Substitutions in a minibinder against a CpeT/CpcT family protein

The target was the bacterial CpeT/CpcT family protein DUF1001.

Target sequence: MNKFPFIIGLIGIISLTACAHRHLTANRTDAQEEVAQLLAMMSGTFSSEEQARADTLFYNINLVMVPIWEQDPQAKWLYVEQAVTEYIDRPYRQRVYRLSATADGMIESRVFELTDPARYIHAWDTPGLFDQLKPDSLLLREGCAVFLKKDGNCFAGSTHDKDCGSTLRGATYATSKVRVCEDGIVSWDQGWDAEDQQVWGAESQGYIFKRKK

Starting binder sequence: DEDEEKKERIKRAYKDLIKIVKDVVYEVFLYGDEDVSIDEIAEFVEKKYFKKREKISKDHGVSEEIILKVFKYLLKKFKSKGGVFKKIKINLV

All structures and outcomes described here were predicted by computation and judged at the binding interface, not measured.

The first variant put D23Q and K89D into the starting binder, the initial reference, and was predicted to be harmless. Q23 kept a hydrogen bond to target Y87 and removed a negative charge beside target E86. D89 gained a salt bridge to target R169, but binder K19 lost its own to E86, so gains and losses may have cancelled. Neither substitution was kept.

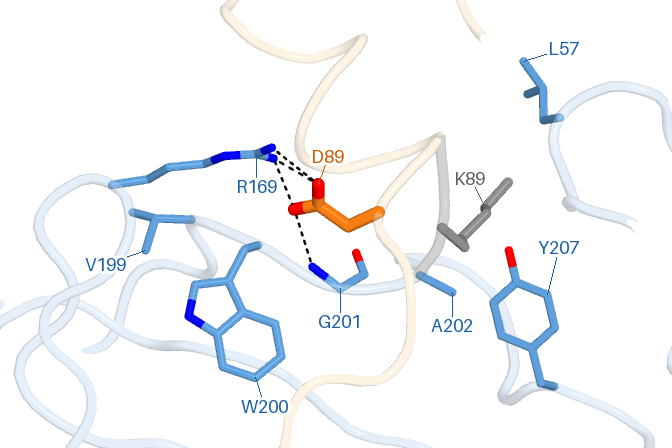
K89D is shown near target R169, W200 and G201, with the old side chain gray, the new one orange and target residues blue. The close-ups each come from a single predicted structure, whose polar contacts are dashed; the text counts only contacts that most of the models share.

K22F, L30D and V93N together were predicted to be very harmful. The binder could not be placed reliably, leaving no new contacts to interpret. In the reference, K22 on the first helix hydrogen-bonded to the backbone of target T56 and F58, which a phenylalanine side chain cannot do.

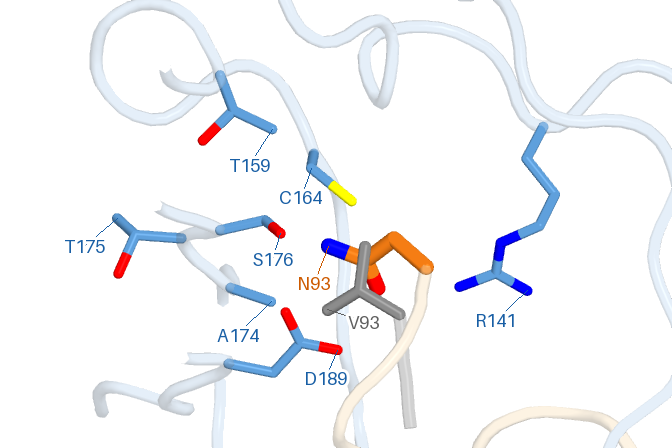
V93N near target T159, S176 and D189.

The combination of L30Q, F85Y and V93I was predicted to be neutral and was not kept. Q30 and Y85 added hydrogen bonds to target R90 and R169, respectively, but position 30 stopped packing against target Y92. Terminal I93 kept valine's backbone hydrogen bond to target R93 and added one to D189.

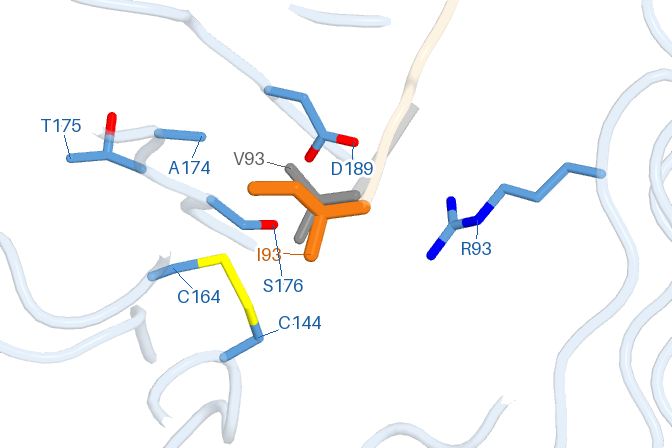
V93I near target R93, A174 and D189.

With K22W, K86Y and I90M, the predicted effect was severely harmful, and no dependable complex emerged. Binder K86 had only grazed the target and I90 had rested on target Y92, so losing K22's hydrogen bonds seemed the likeliest cause.

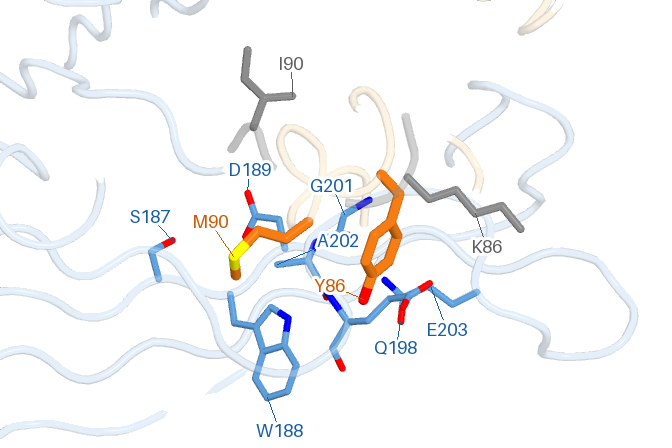
K86Y and I90M, laid onto the earlier design's pose, near target D189, Q198 and E203.

Y26L, I88M and K89D were predicted to be harmless as a set. Leucine still packed against target V84 and Y87 but lacked tyrosine's hydrogen bonds to the target backbone. Position 88 shifted from target Y59 to L57. D89 again paired with target R169, perhaps compensating. The reference stayed.

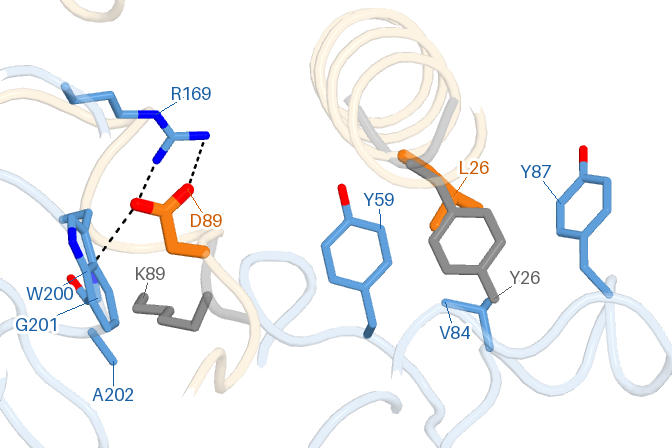
Y26L and K89D with target V84, Y87, R169 and W200.

Pairing K22I with I38W was predicted to be strongly harmful. The binding arrangement became uncertain. Isoleucine could not supply lysine's side-chain hydrogen bonds, although a bulky tryptophan at binder position 38, formerly just brushing target R169, might also have interfered.

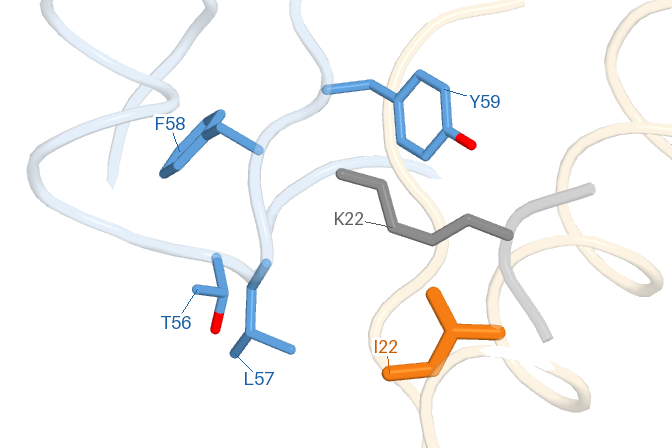
K22I beside target T56, L57, F58 and Y59.

K22V with K89M was predicted to be very harmful too, again without a credible placement. Binder K89 had made little contact in this reference and had tolerated aspartate, which pointed toward position 22.

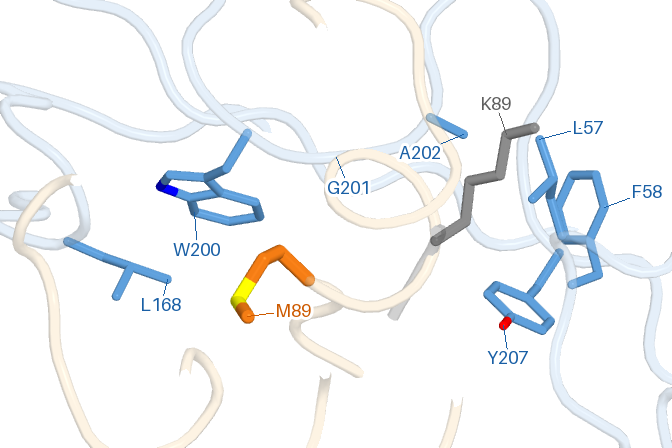
K89M, laid onto the earlier design's pose, near target L57, W200 and Y207.

Combining Y26L, I88M and N91D was predicted to be neutral. L26 again lay against target V84 and Y87 without tyrosine's hydrogen bonds, and M88 only skimmed target L57 and Y59. D91 made closer contact than asparagine had, but set its negative charge beside that of target D189. The contacts did not explain why these changes cost so little, and none was kept.

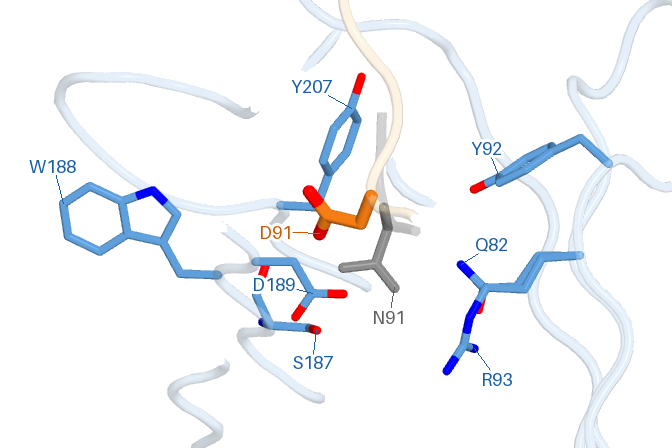
N91D near target Q82, S187 and D189.

The variant carrying K22N, I90L and V93Y was predicted to be highly harmful, and its position on the target was unresolved. Asparagine is polar but short and uncharged, so polarity alone may not replace lysine's reach to the target backbone. K22 had not been substituted alone, however. The starting binder remained the reference.

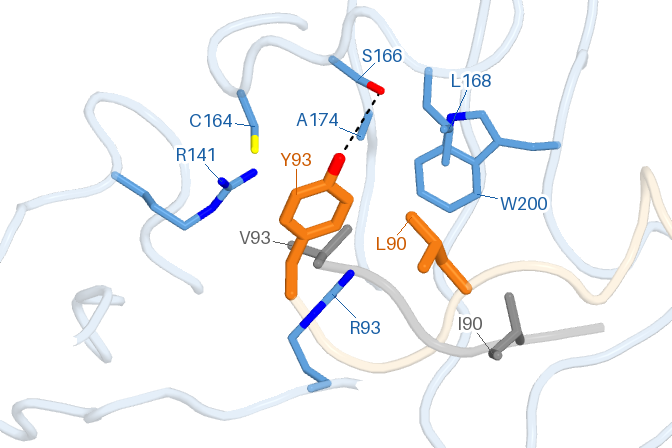
V93Y and I90L near target R93, L168 and W200.

G83R, K87A and V93Y together were predicted to be very helpful, and this variant became the reference. At the binder's C-terminus, Y93 kept valine's contacts with target R93 and S176, added packing and a backbone hydrogen bond to D189, and hydrogen-bonded to the backbone of target C144. A ring tipped with a hydroxyl plausibly suited this partly polar site by both filling space and reaching a partner. On the fourth helix, R83 had no consistent contact and A87 gave up most of lysine's contact with target L57, while nearby F85 and K86 gained packing against target W200 and Q198, respectively. The contacts pointed toward tyrosine, but the three contributions could not be separated.

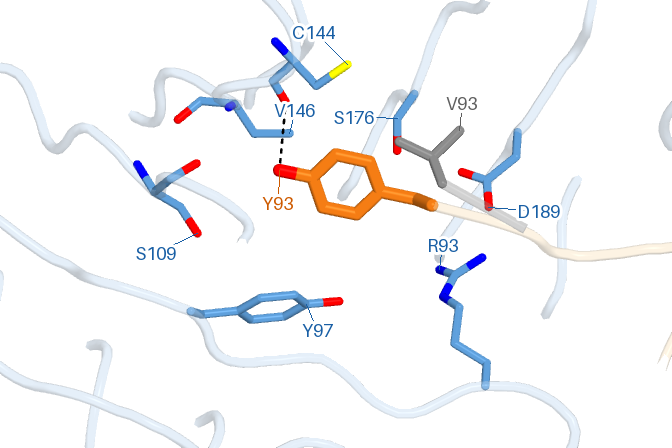
V93Y with target R93, C144, S176 and D189.

Against this reference, E34P, L92V and Y93L were predicted to be harmful and were dropped. P34 preserved glutamate's contacts with target L168 and R169. V92 still touched target W200 but lost the backbone hydrogen bonds to target R93, R95 and D189. L93 found packing against target Y97 and V146 while losing the bonds to C144 and D189. Hydrophobic contact apparently did not make up for the tail's hydrogen bonds.

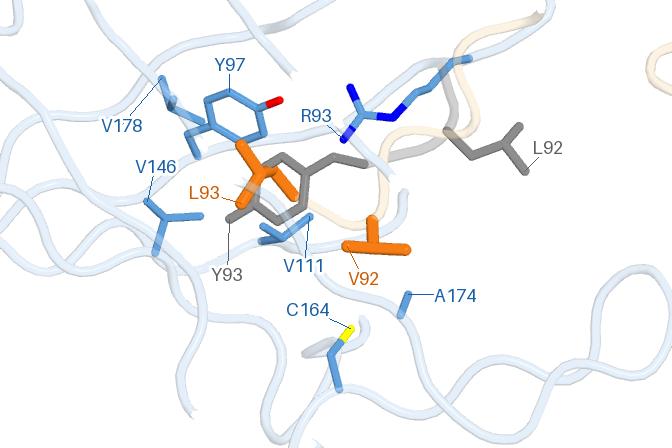
Y93L and L92V near target R93, Y97 and V146.

A variant with F85Y, K89F and N91S was also predicted to be harmful. In the current reference, binder K89 lay against target L57, F58, A202 and Y207, with its backbone hydrogen-bonded to L57 and Y207. F89 sat instead against target L168, R169 and W200. Y85 lost phenylalanine's packing against W200 and its backbone bond to target G201, and S91 exchanged asparagine's bonds to target Y92 and S187 for backbone bonds to R93 and D189. This end of the binder seemed to have settled into a poorer arrangement, and the reference stayed.

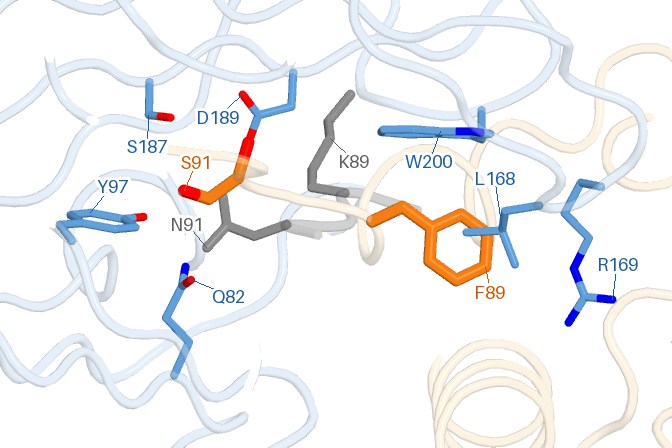
N91S and K89F, with the old binder laid onto the new pose, near target R169, S187, D189 and W200.

For E34P with K89D, the prediction was strongly harmful. P34 kept its backbone bond to target R169 but no longer packed against L168. D89 formed its salt bridge to R169, yet all of lysine's contacts disappeared, as did those of binder F85 with target W200 and G201. Aspartate had been tolerated when K89 hardly met the target, so its cost probably depended on how much the lysine was already contributing.

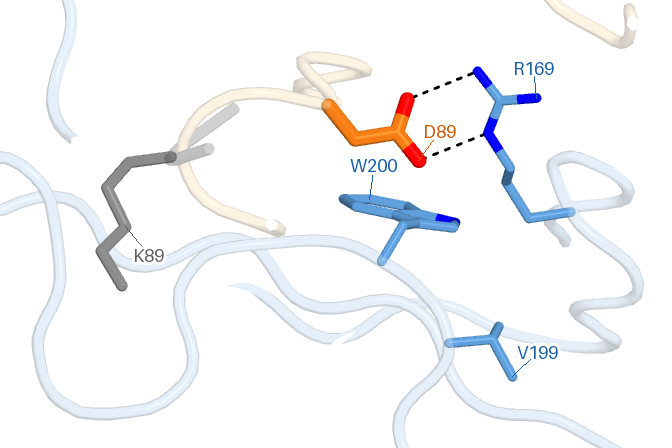
K89D, with the old binder laid onto the new pose, near target R169, V199 and W200.

E34P with D35N was predicted to be helpful, and both substitutions passed into the reference. The contacts offered little explanation: P34 kept the backbone bond to target R169 and lost packing against L168, while N35, like aspartate, only brushed R169. Proline may have stiffened this binder loop, or removing two negative charges may have helped. The result also suggested that K89D had been the main problem in the preceding variant.

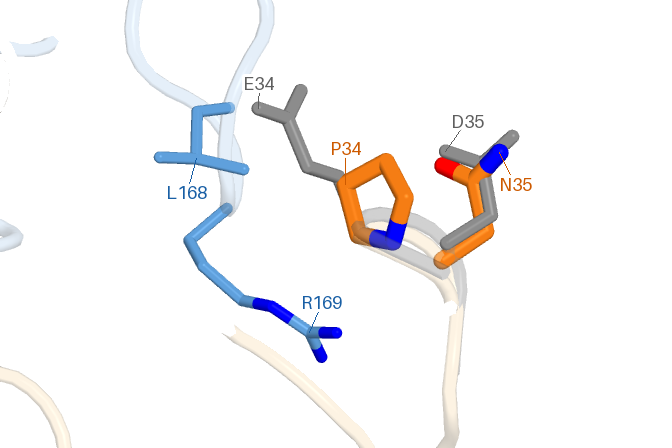
E34P and D35N beside target L168 and R169.

Introducing F29Y, F78Y and F85K was predicted to be severely harmful, with no trustworthy model of the complex. Binder F29 had packed against target L168 and R169, F85 had packed against R169 and W200, and F78 had scarcely reached the target. Lysine at 85 would remove an aromatic surface and bring a positive charge near R169, a plausible cause, though the added hydroxyls could not be ruled out.

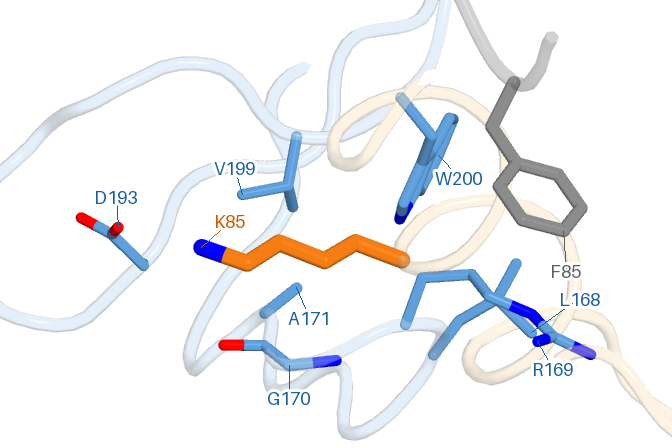
F85K, laid onto the earlier design's pose, near target L168, R169 and W200.

F78Y, I88M and K89D were predicted to be very harmful as a group. Y78 made no lasting contact, and M88 added target L57 to its packing against Y59. D89 once more traded lysine's broad set of contacts for target R169 and W200. On the first helix, binder E27 also lost its salt bridge to target R90. New salt bridges from D89 and K86 apparently could not cover these losses.

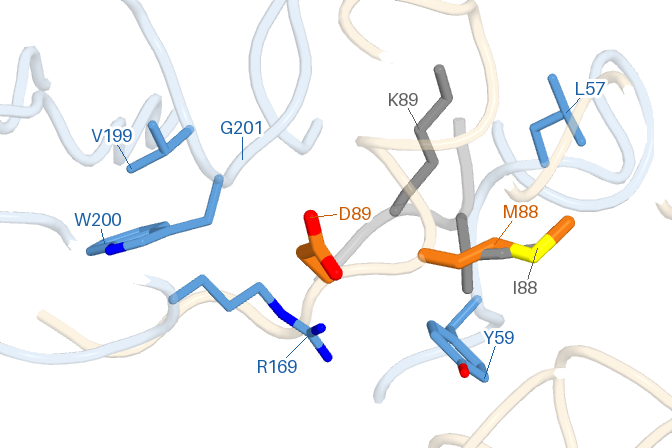
K89D and I88M, with the old binder laid onto the new pose, near target L57, Y59, R169 and W200.

The pair Y26L and K89D was predicted to be highly harmful and was not kept. The binder shifted on the target. L26 lost tyrosine's hydrogen bonds to the backbone of target V84, R90 and Y92, and D89 was left touching only target W200. Both substitutions had been part of a harmless variant of the starting binder, which suggested that tolerance in one reference need not carry over to another.

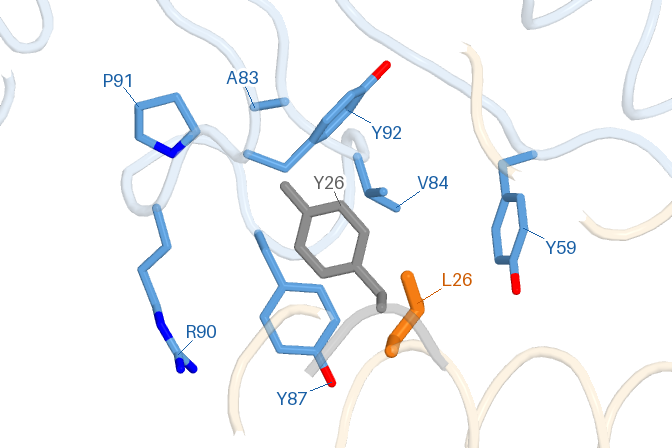
Y26L with target Y59, V84, Y87, R90 and Y92.

The best design overall was the reference carrying E34P, D35N, G83R, K87A and V93Y. It was predicted to be far better than the starting binder, and its interface was modelled with confidence.

Final binder sequence: DEDEEKKERIKRAYKDLIKIVKDVVYEVFLYGDPNVSIDEIAEFVEKKYFKKREKISKDHGVSEEIILKVFKYLLKKFKSKGRVFKAIKINLY

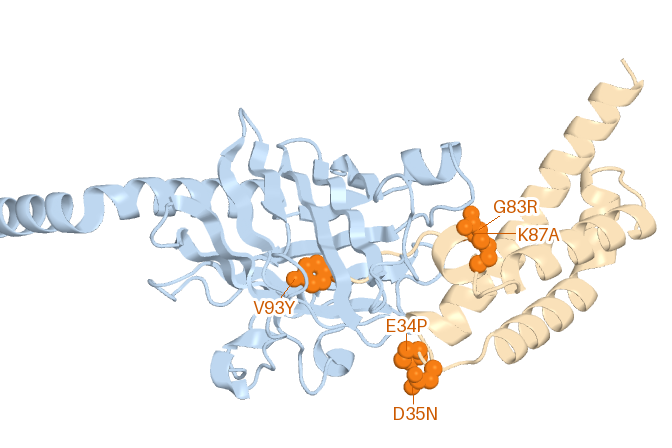
The whole final complex, with the target pale blue, the binder pale orange and the side chains that differ from the start as orange spheres.

The predictions favor a binder that holds this target with both its first helix and its C-terminal segment. On the helix, they favor lysine at 22 to reach the backbone of target T56 and F58, and tyrosine at 26 to combine aromatic packing with hydrogen bonds to the target backbone. Toward the C-terminus, they favor phenylalanine at 85 against target R169 and W200, and a long lysine at 89 against target L57, F58 and Y207. The preferred tail has asparagine at 91, leucine at 92 and tyrosine at 93, hydrogen-bonded around target R93, C144 and D189. Proline and asparagine are favored together at loop positions 34 and 35.

The predictions argue against replacing K22, placing lysine at 85, trading the tail's hydrogen bonds for hydrophobic packing, or putting aspartate at 89 once the lysine there is engaged, even for a new salt bridge. Because every variant carried several substitutions, each of these single-position preferences is an inference.